A minibinder against an archaeal hydrogenase maturation protease

A phenylalanine projects from a helix of the hydrogenase maturation protease of a Hadesarchaea archaeon, in a patch of nonpolar side chains bordered by charged ones. This protease is the target, and a 63-residue minibinder meets the patch with its first two helices. All structures and binding effects described here come from computation, and none has been measured.

Target sequence: MNKSKLVIGMGNTLLKDEGVGVRCVEYLRSSGLNEGIKLVDGATLGFDLLEEMKGFEKVVIVDAVDMGKEPGYIAGFDAEQILSLSSGKKFSLHEIGLVDVIQVGKRIGYNFSNVRIVGIQPSEVSLGDSLSETVTKKLPALAERVLKEINNQKGE

Starting binder sequence: GPSREEIADRLVEAIHRAGGEEKRVLQRVLKYVAFGDYEEAMRLPPDPELKRMMEEVHRRASQ

Modelled complex:
Amino acid sequence: MNKSKLVIGMGNTLLKDEGVGVRCVEYLRSSGLNEGIKLVDGATLGFDLLEEMKGFEKVVIVDAVDMGKEPGYIAGFDAEQILSLSSGKKFSLHEIGLVDVIQVGKRIGYNFSNVRIVGIQPSEVSLGDSLSETVTKKLPALAERVLKEINNQKGE
Amino acid sequence: GPSREEIADRLVEAIHRAGGEEKRVLQRVLKYVAFGDYEEAMRLPPDPELKRMMEEVHRRASQ
Repeated sequence: MNKSKLVIGMGNTLLKDEGVGVRCVEYLRSSGLNEGIKLVDGATLGFDLLEEMKGFEKVVIVDAVDMGKEPGYIAGFDAEQILSLSSGKKFSLHEIGLVDVIQVGKRIGYNFSNVRIVGIQPSEVSLGDSLSETVTKKLPALAERVLKEINNQKGE
Repeated sequence: GPSREEIADRLVEAIHRAGGEEKRVLQRVLKYVAFGDYEEAMRLPPDPELKRMMEEVHRRASQ
């Protein structure tokens, strides 16, 4: 049976907790918790993300999201909610992040109704190739939330 | 005449086929096109046909 579910890990693994999306995908893969789910490291995809998502019934994107909550806080969002949280963020010409993909994608006609974002509040965003202790300890909970979202159309 | 959506569709396809610096340039062009910044987009044209399409869209928007 062809896979109809996609999980994409986003972020920058060179900036500690900014790499958590990629680390979550690595965690899911190494734990064998990805039956029926395609797992993609999205860190270098840029706008190829738009093509990668084509043909999937459900997409979950995992990323660090500044929600103004305690470090390690986990929540789910739709694309509009992510854009709302990111209002006023500086436009970058050299980096293509989740917000760029959604903003550009929507403006050029892509539909994000089948896309959910699972975000975790970062603790440390500085040069470094490992997650903070706080976010590392939350990785199993983050993966569990991702699995709930990708396997369940209506999150609780 | 050509539309922003037609230009963007061609850019998305070009980005998918490209690699390295070319891909990075095309992605910057797509960002400019998505926001209607054709003057900036045309400074880094991906190919002659896309440039002509951008010029036409820009010309209409300037009237």

The phenylalanine is target Phe47, and binder Gln27, Leu30 and Lys31, all on helix 2, initially lie against it. Each variant edits the binder and is compared with the template, the best design up to that point. Edits are carried forward only when their variant becomes the template.

The first variant is p.Leu30Tyr. Binder Leu30 rests against target Phe47, Val104 and Ile108. Should the binder carry this edit, its predicted affinity falls steeply. No reliable bound arrangement emerges, so the new contacts are unknown, but a rigid ring with a polar tip is probably too much for a nonpolar space that fits leucine.

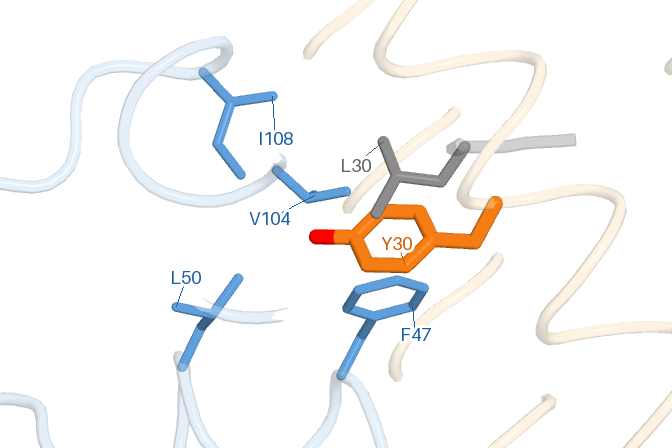
The p.Leu30Tyr edit, with the old side chain in gray, the new one in orange, and target Phe47, Leu50, Val104 and Ile108 in blue. In every panel, a dashed line is a polar contact in that particular model; the discussion ignores those that don't recur across predictions.

Farther along helix 2, p.Phe35Ile replaces a ring that lies against target Phe91 and Arg107. The computed outcome is a greatly destabilized complex, with the binder's position left uncertain. Isoleucine is also hydrophobic, which suggests that shape matters here: a flat ring can meet aromatic and guanidinium groups in a way that a branched chain cannot.

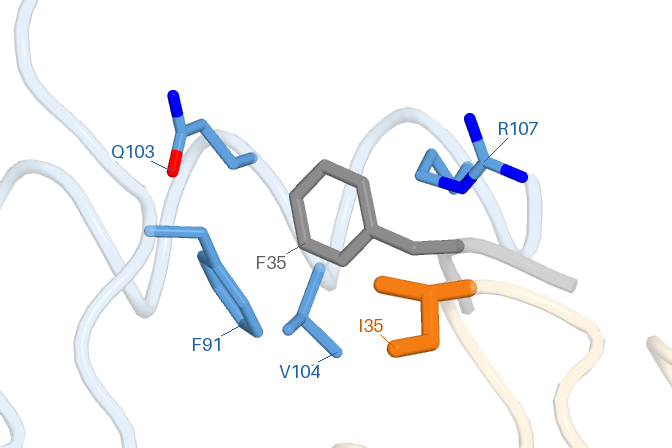
The p.Phe35Ile edit beside target Phe91, Gln103, Val104 and Arg107.

The edit p.Phe35Gln puts an amide in place of the same ring, next to target Phe91 and Arg107. Incorporating it is expected to reduce affinity sharply, and the binder again cannot be placed with confidence. Glutamine could in principle accept a hydrogen bond from arginine, but that seems a poor exchange for a broad nonpolar face.

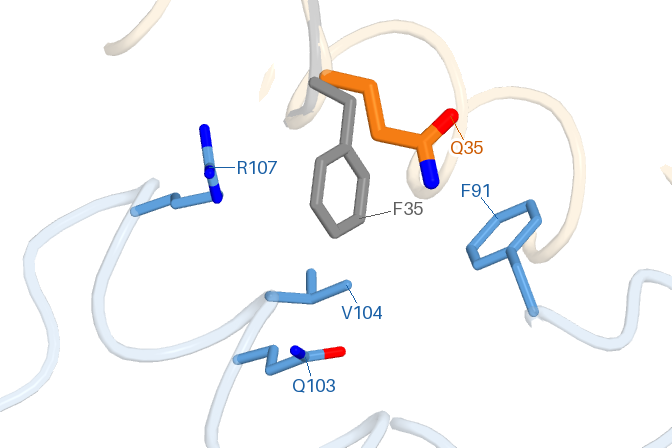
The p.Phe35Gln edit, overlaid on the template's pose, with target Phe91, Gln103, Val104 and Arg107.

With p.Lys31Leu, the binder gives up a lysine that runs along target Phe47, Phe91 and Ile96, hydrogen-bonds to the backbone of Ser92 and forms a salt bridge with Asp100. According to the structural model, the edit decreases binding. Its contacts are unresolved, though the likely cost is the loss of the polar interactions, which leucine cannot make.

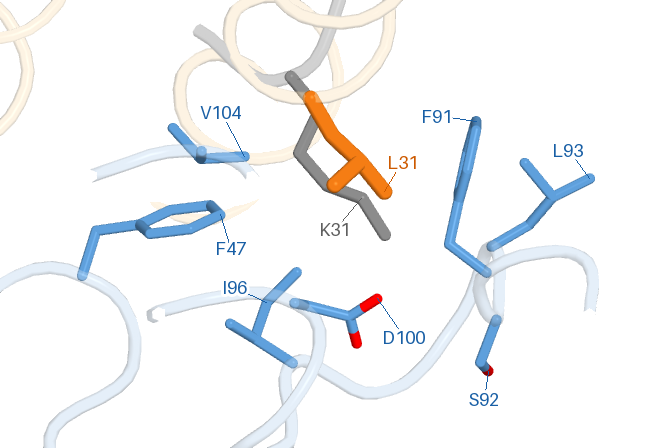
The p.Lys31Leu edit among target Phe47, Phe91, Ser92, Ile96 and Asp100.

The pair p.Lys31Arg/p.Phe35His alters both the lysine bridged to target Asp100 and the ring beside target Phe91 and Arg107. Should the binder carry both, its modelled affinity drops a long way, and no dependable complex is found. Histidine's smaller, more polar ring may be responsible, in line with the other edits at position 35, but the arginine's share cannot be separated.

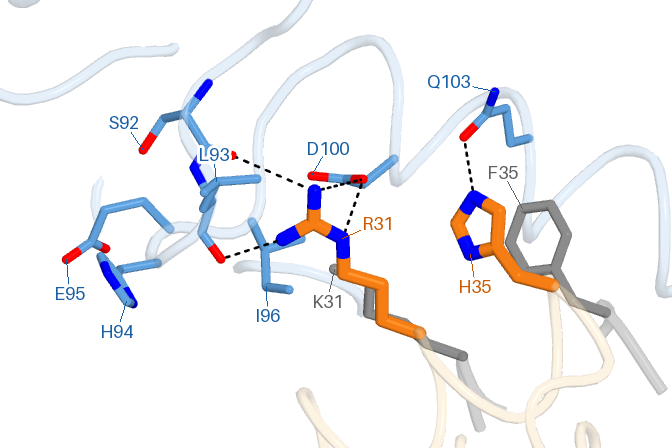
The p.Lys31Arg/p.Phe35His edits with target Ser92, Leu93, Ile96, Asp100 and Gln103.

In p.Lys31Tyr, an aromatic residue replaces the lysine and its polar links to target Ser92 and Asp100. The predicted outcome is a more stable complex, and this variant becomes the template. Binder Tyr31 lies against target Phe91 and Val104 and hydrogen-bonds to Gln103. Tyrosine plausibly does better than leucine because it offers a broad packing surface while still engaging a polar partner.

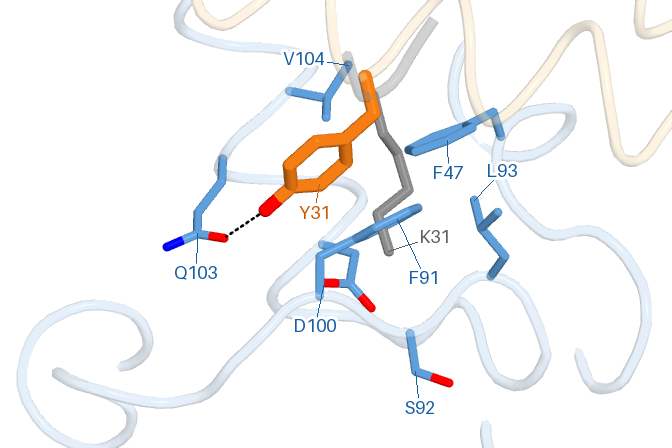
The p.Lys31Tyr edit among target Phe47, Phe91, Asp100, Gln103 and Val104.

On helix 1, p.Ala8Met lengthens a residue whose methyl group touches target Ile108. Incorporating it is predicted to reduce affinity severely, leaving no well-defined binding mode. The helix probably passes too close to the target here to accommodate a long side chain.

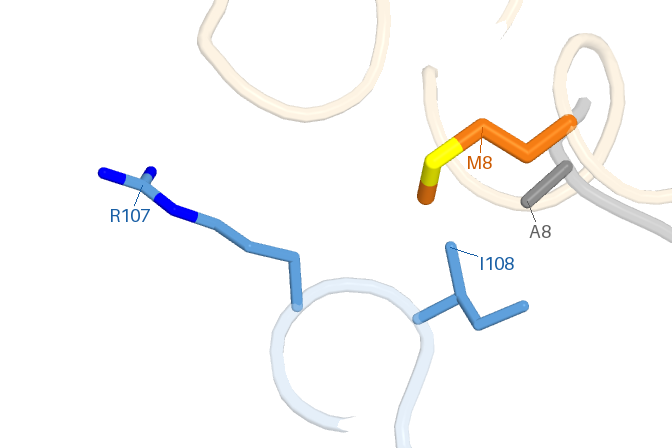
The p.Ala8Met edit near target Arg107 and Ile108.

The edit p.Leu30Tyr recurs in the Tyr31 template, where the leucine contacts target Phe47 and Val104. According to the model, it greatly decreases binding, again without a trustworthy placement. The same result with a different neighbour suggests that the difficulty lies in the space around position 30 itself.

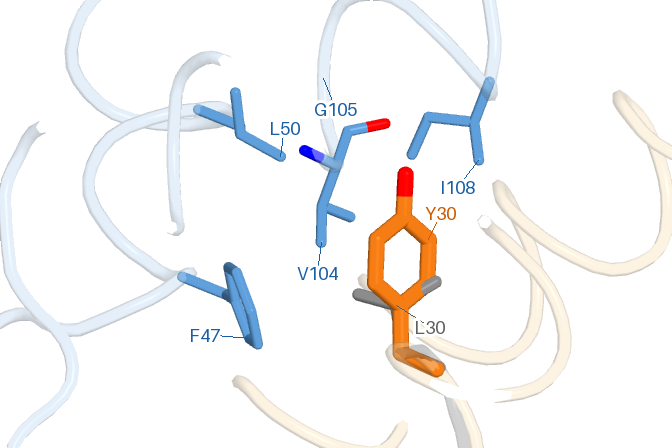
The p.Leu30Tyr edit, overlaid on the template's pose, with target Phe47, Leu50, Val104 and Ile108.

Near the start of helix 1, p.Glu5Met replaces a glutamate that only grazes target Ile108 and Gly109. Should the binder carry it, predicted affinity holds roughly steady, and the template is unchanged. Met5 settles against target Ile108. Elsewhere, binder His16 gains packing and a hydrogen bond with target Asp48, while binder Lys23 loses its salt bridge to that residue. The gains and the loss may cancel.

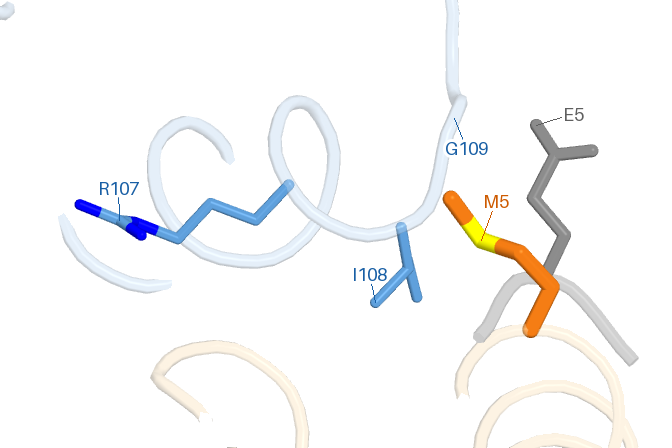
The p.Glu5Met edit near target Arg107, Ile108 and Gly109.

On helix 2, p.Arg28Lys exchanges an arginine that leans on target Leu93 for another cation. The computed outcome is an essentially unchanged complex, and the template keeps arginine. Lysine touches the same leucine, presumably because either residue's hydrocarbon stem can serve.

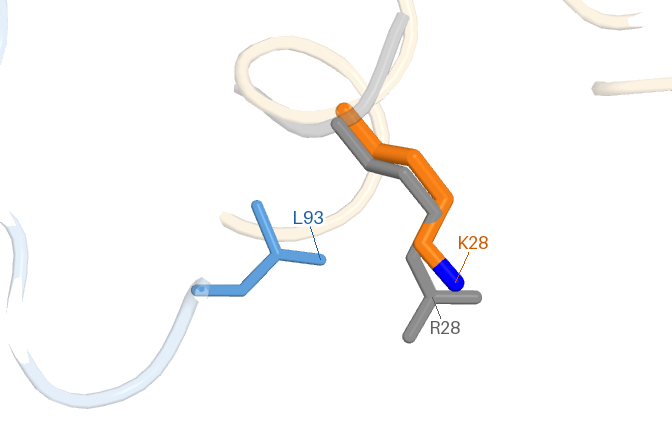
The p.Arg28Lys edit beside target Leu93.

The variant p.Arg28Trp/p.Tyr31Val changes that neighbour of target Leu93 together with the tyrosine that meets target Phe91, Gln103 and Val104. Incorporating the pair is expected to reduce affinity. Trp28 still touches target Leu93, whereas Val31 reaches only target Phe47. Loss of the tyrosine's packing and hydrogen bond is the likelier cause, although neither edit is tested alone.

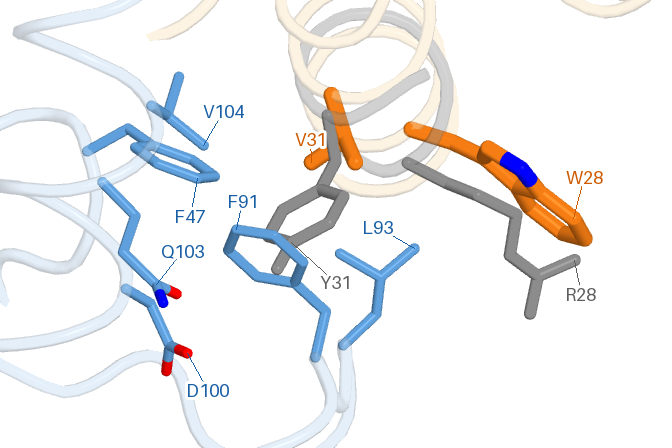
The p.Arg28Trp/p.Tyr31Val edits with target Phe47, Phe91, Leu93, Gln103 and Val104.

The edit p.Leu30Val shortens the side chain lying against target Phe47 and Val104. According to the model, binding decreases drastically, and no clear docking arrangement remains. Valine may fall short of these partners, and its branch near the backbone is less suited to a helix. Since tyrosine also fares badly, the position appears to need a close match in size and shape.

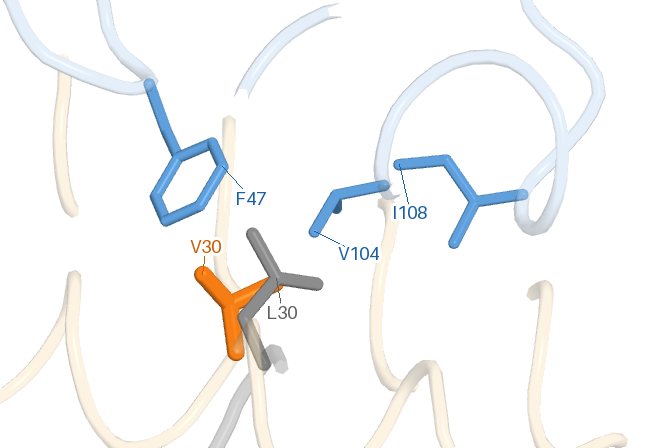
The p.Leu30Val edit with target Phe47, Val104 and Ile108.

In p.Ile7Val/p.Gln27Ser, the helix 1 isoleucine has no persistent target contact, while the helix 2 glutamine lies on target Phe47 and Ile96. Should the binder carry both edits, its predicted affinity falls steeply. The bound geometry is too uncertain to show why. Trimming Ile7 might disturb the binder's own packing, and trimming Gln27 might cost interface, but this variant cannot distinguish the two.

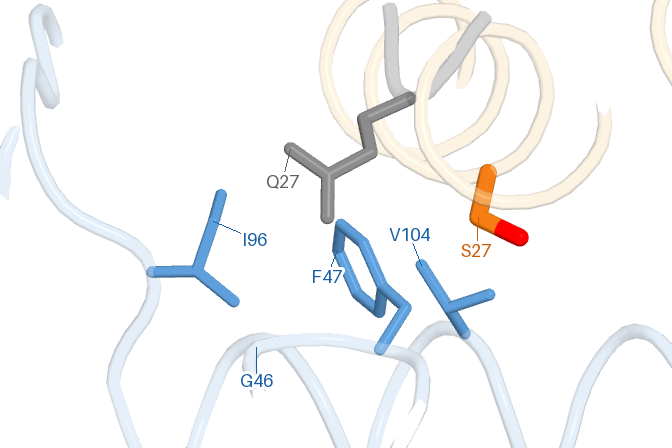
The p.Gln27Ser edit with target Gly46, Phe47, Ile96 and Val104.

The pair p.Leu30Met/p.Phe35Pro replaces the leucine against target Phe47 and Val104 and the ring that, in this template, rests on target Arg107. The modelled outcome is a strongly destabilized complex with no settled geometry. Proline removes the ring and may distort the helix, while methionine is more flexible than leucine, so either could contribute.

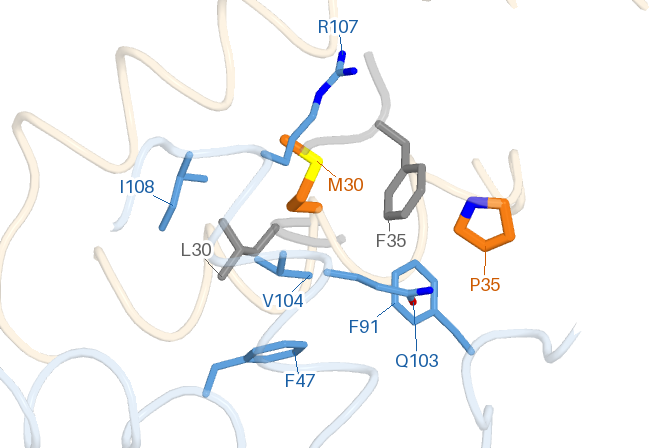
The p.Leu30Met/p.Phe35Pro edits with target Phe47, Phe91, Val104, Arg107 and Ile108.

The variant p.Ala8Gly/p.Gln27Ser removes the methyl group touching target Ile108 and shortens the glutamine on target Phe47 and Ile96. Incorporating both is predicted to boost affinity, and they join Tyr31 in the template. Gly8 only brushes target Ile108, and Ser27 stays against target Phe47.

New contacts appear along helix 1: binder Glu5 presses on target Ile108, binder Asp9 hydrogen-bonds to target Tyr110, and binder Val12 meets target Leu50. Smaller side chains may let this helix settle closer to the target. Because Ser27 also occurs in the much poorer variant with Val7, its effect may depend on context or be outweighed by its partner's, and neither edit here earns sole credit.

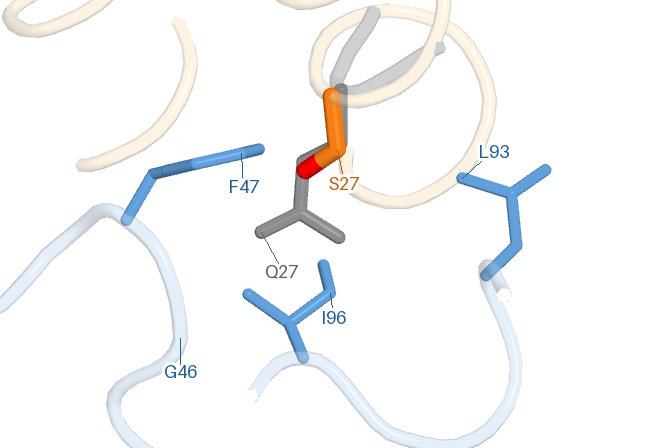
The p.Gln27Ser edit with target Gly46, Phe47, Leu93 and Ile96.

On helix 2, p.Ala34Asn enlarges an alanine tucked against target Val104 and Arg107. According to the model, it decreases binding by a wide margin, and the binder has no convincing placement. An amide probably crowds this close contact and sheds water without finding a hydrogen-bond partner.

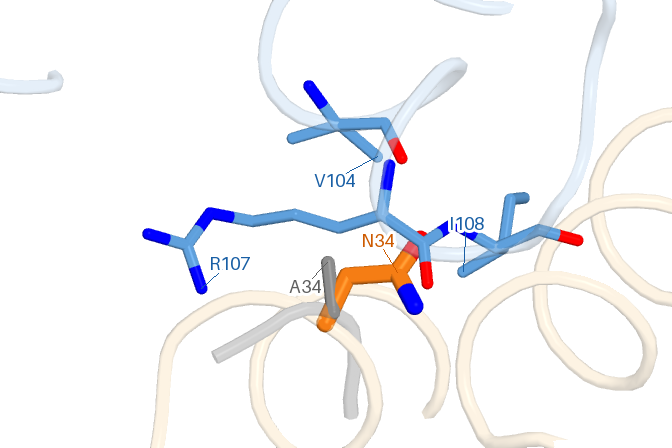
The p.Ala34Asn edit, overlaid on the template's pose, with target Val104, Arg107 and Ile108.

The edit p.Asp9Glu adds a methylene group to the helix 1 residue that hydrogen-bonds to target Tyr110. Should the binder carry it, computed affinity rises, and the template takes up Glu9. The glutamate keeps the hydrogen bond and forms a salt bridge with target Lys54. It also approaches the like charge of target Glu51, but the benefit of its longer reach apparently outweighs that repulsion.

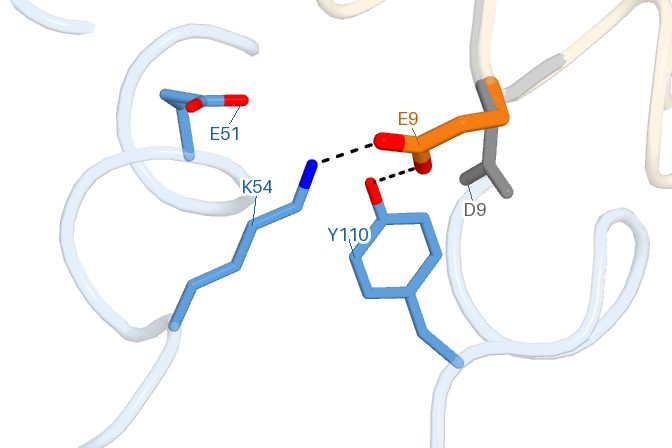
The p.Asp9Glu edit with target Glu51, Lys54 and Tyr110.

In the loop before helix 1, p.Ser3Thr alters a residue with no lasting contact with the target. The predicted outcome is a complex of about the same stability, so serine stays in the template. Threonine makes no lasting contact either, and its extra methyl group probably has nothing on the target to act on.

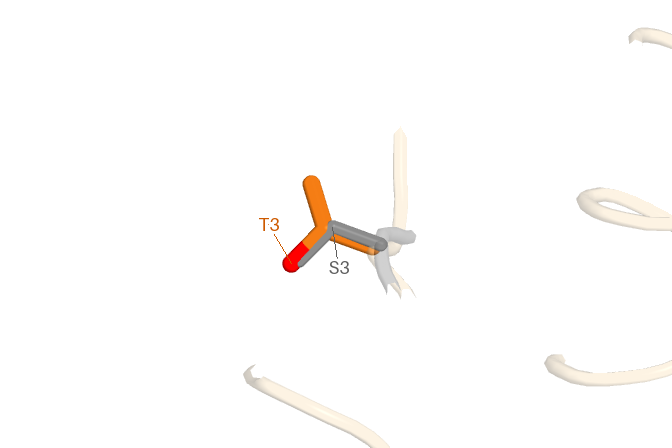
The p.Ser3Thr edit, with no target residue near enough to draw.

The edit p.Pro45Val replaces a loop proline that also makes no sustained contact with the target. Incorporating it is expected to boost affinity, and the variant becomes the template. Val45 likewise stays clear of the interface, so contacts do not explain the gain. An indirect effect on the binder's own conformation is possible.

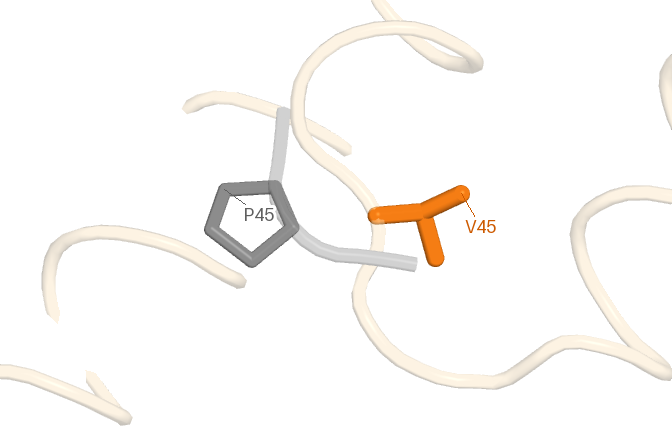
The p.Pro45Val edit, with the previous binder overlaid on the new pose and no target residue near enough to draw.

The best design overall is p.Ala8Gly/p.Asp9Glu/p.Gln27Ser/p.Lys31Tyr/p.Pro45Val. It is predicted to bind far better than the starting design, and its interface is modelled with confidence.

Final binder sequence: GPSREEIGERLVEAIHRAGGEEKRVLSRVLYYVAFGDYEEAMRLVPDPELKRMMEEVHRRASQ

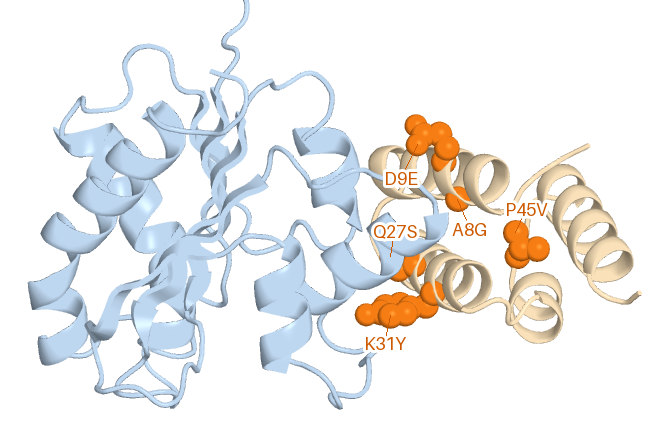
The final complex, with the target in pale blue, the binder in pale orange and side chains that differ from the start as orange spheres.

The predictions favor a binder whose helix 2 closely fits the target's nonpolar patch. That means leucine at 30 against target Phe47, Val104 and Ile108, a small alanine at 34 against Val104 and Arg107, and phenylalanine at 35 on Arg107. At 31 they favor tyrosine, which in the final complex lies against target Phe47, Phe91, Asp100 and Val104, although its earlier hydrogen bond to Gln103 is no longer seen.

Around this center they favor small residues at binder positions 8 and 27, taken together, and a glutamate at 9 that reaches target Lys54 and Tyr110. Binder Val12 and Ile15 add nonpolar contact, and binder His16 and Lys23 engage target Asp48, though no variant tests these four. Positions 3, 5 and 28 tolerate the single edits tried, and valine is preferred at 45 for reasons that remain unclear. The changes to avoid, on these predictions, are added bulk at 8 or 34, a larger or smaller residue at 30, a purely aliphatic side chain at 31 and loss of the phenyl ring at 35.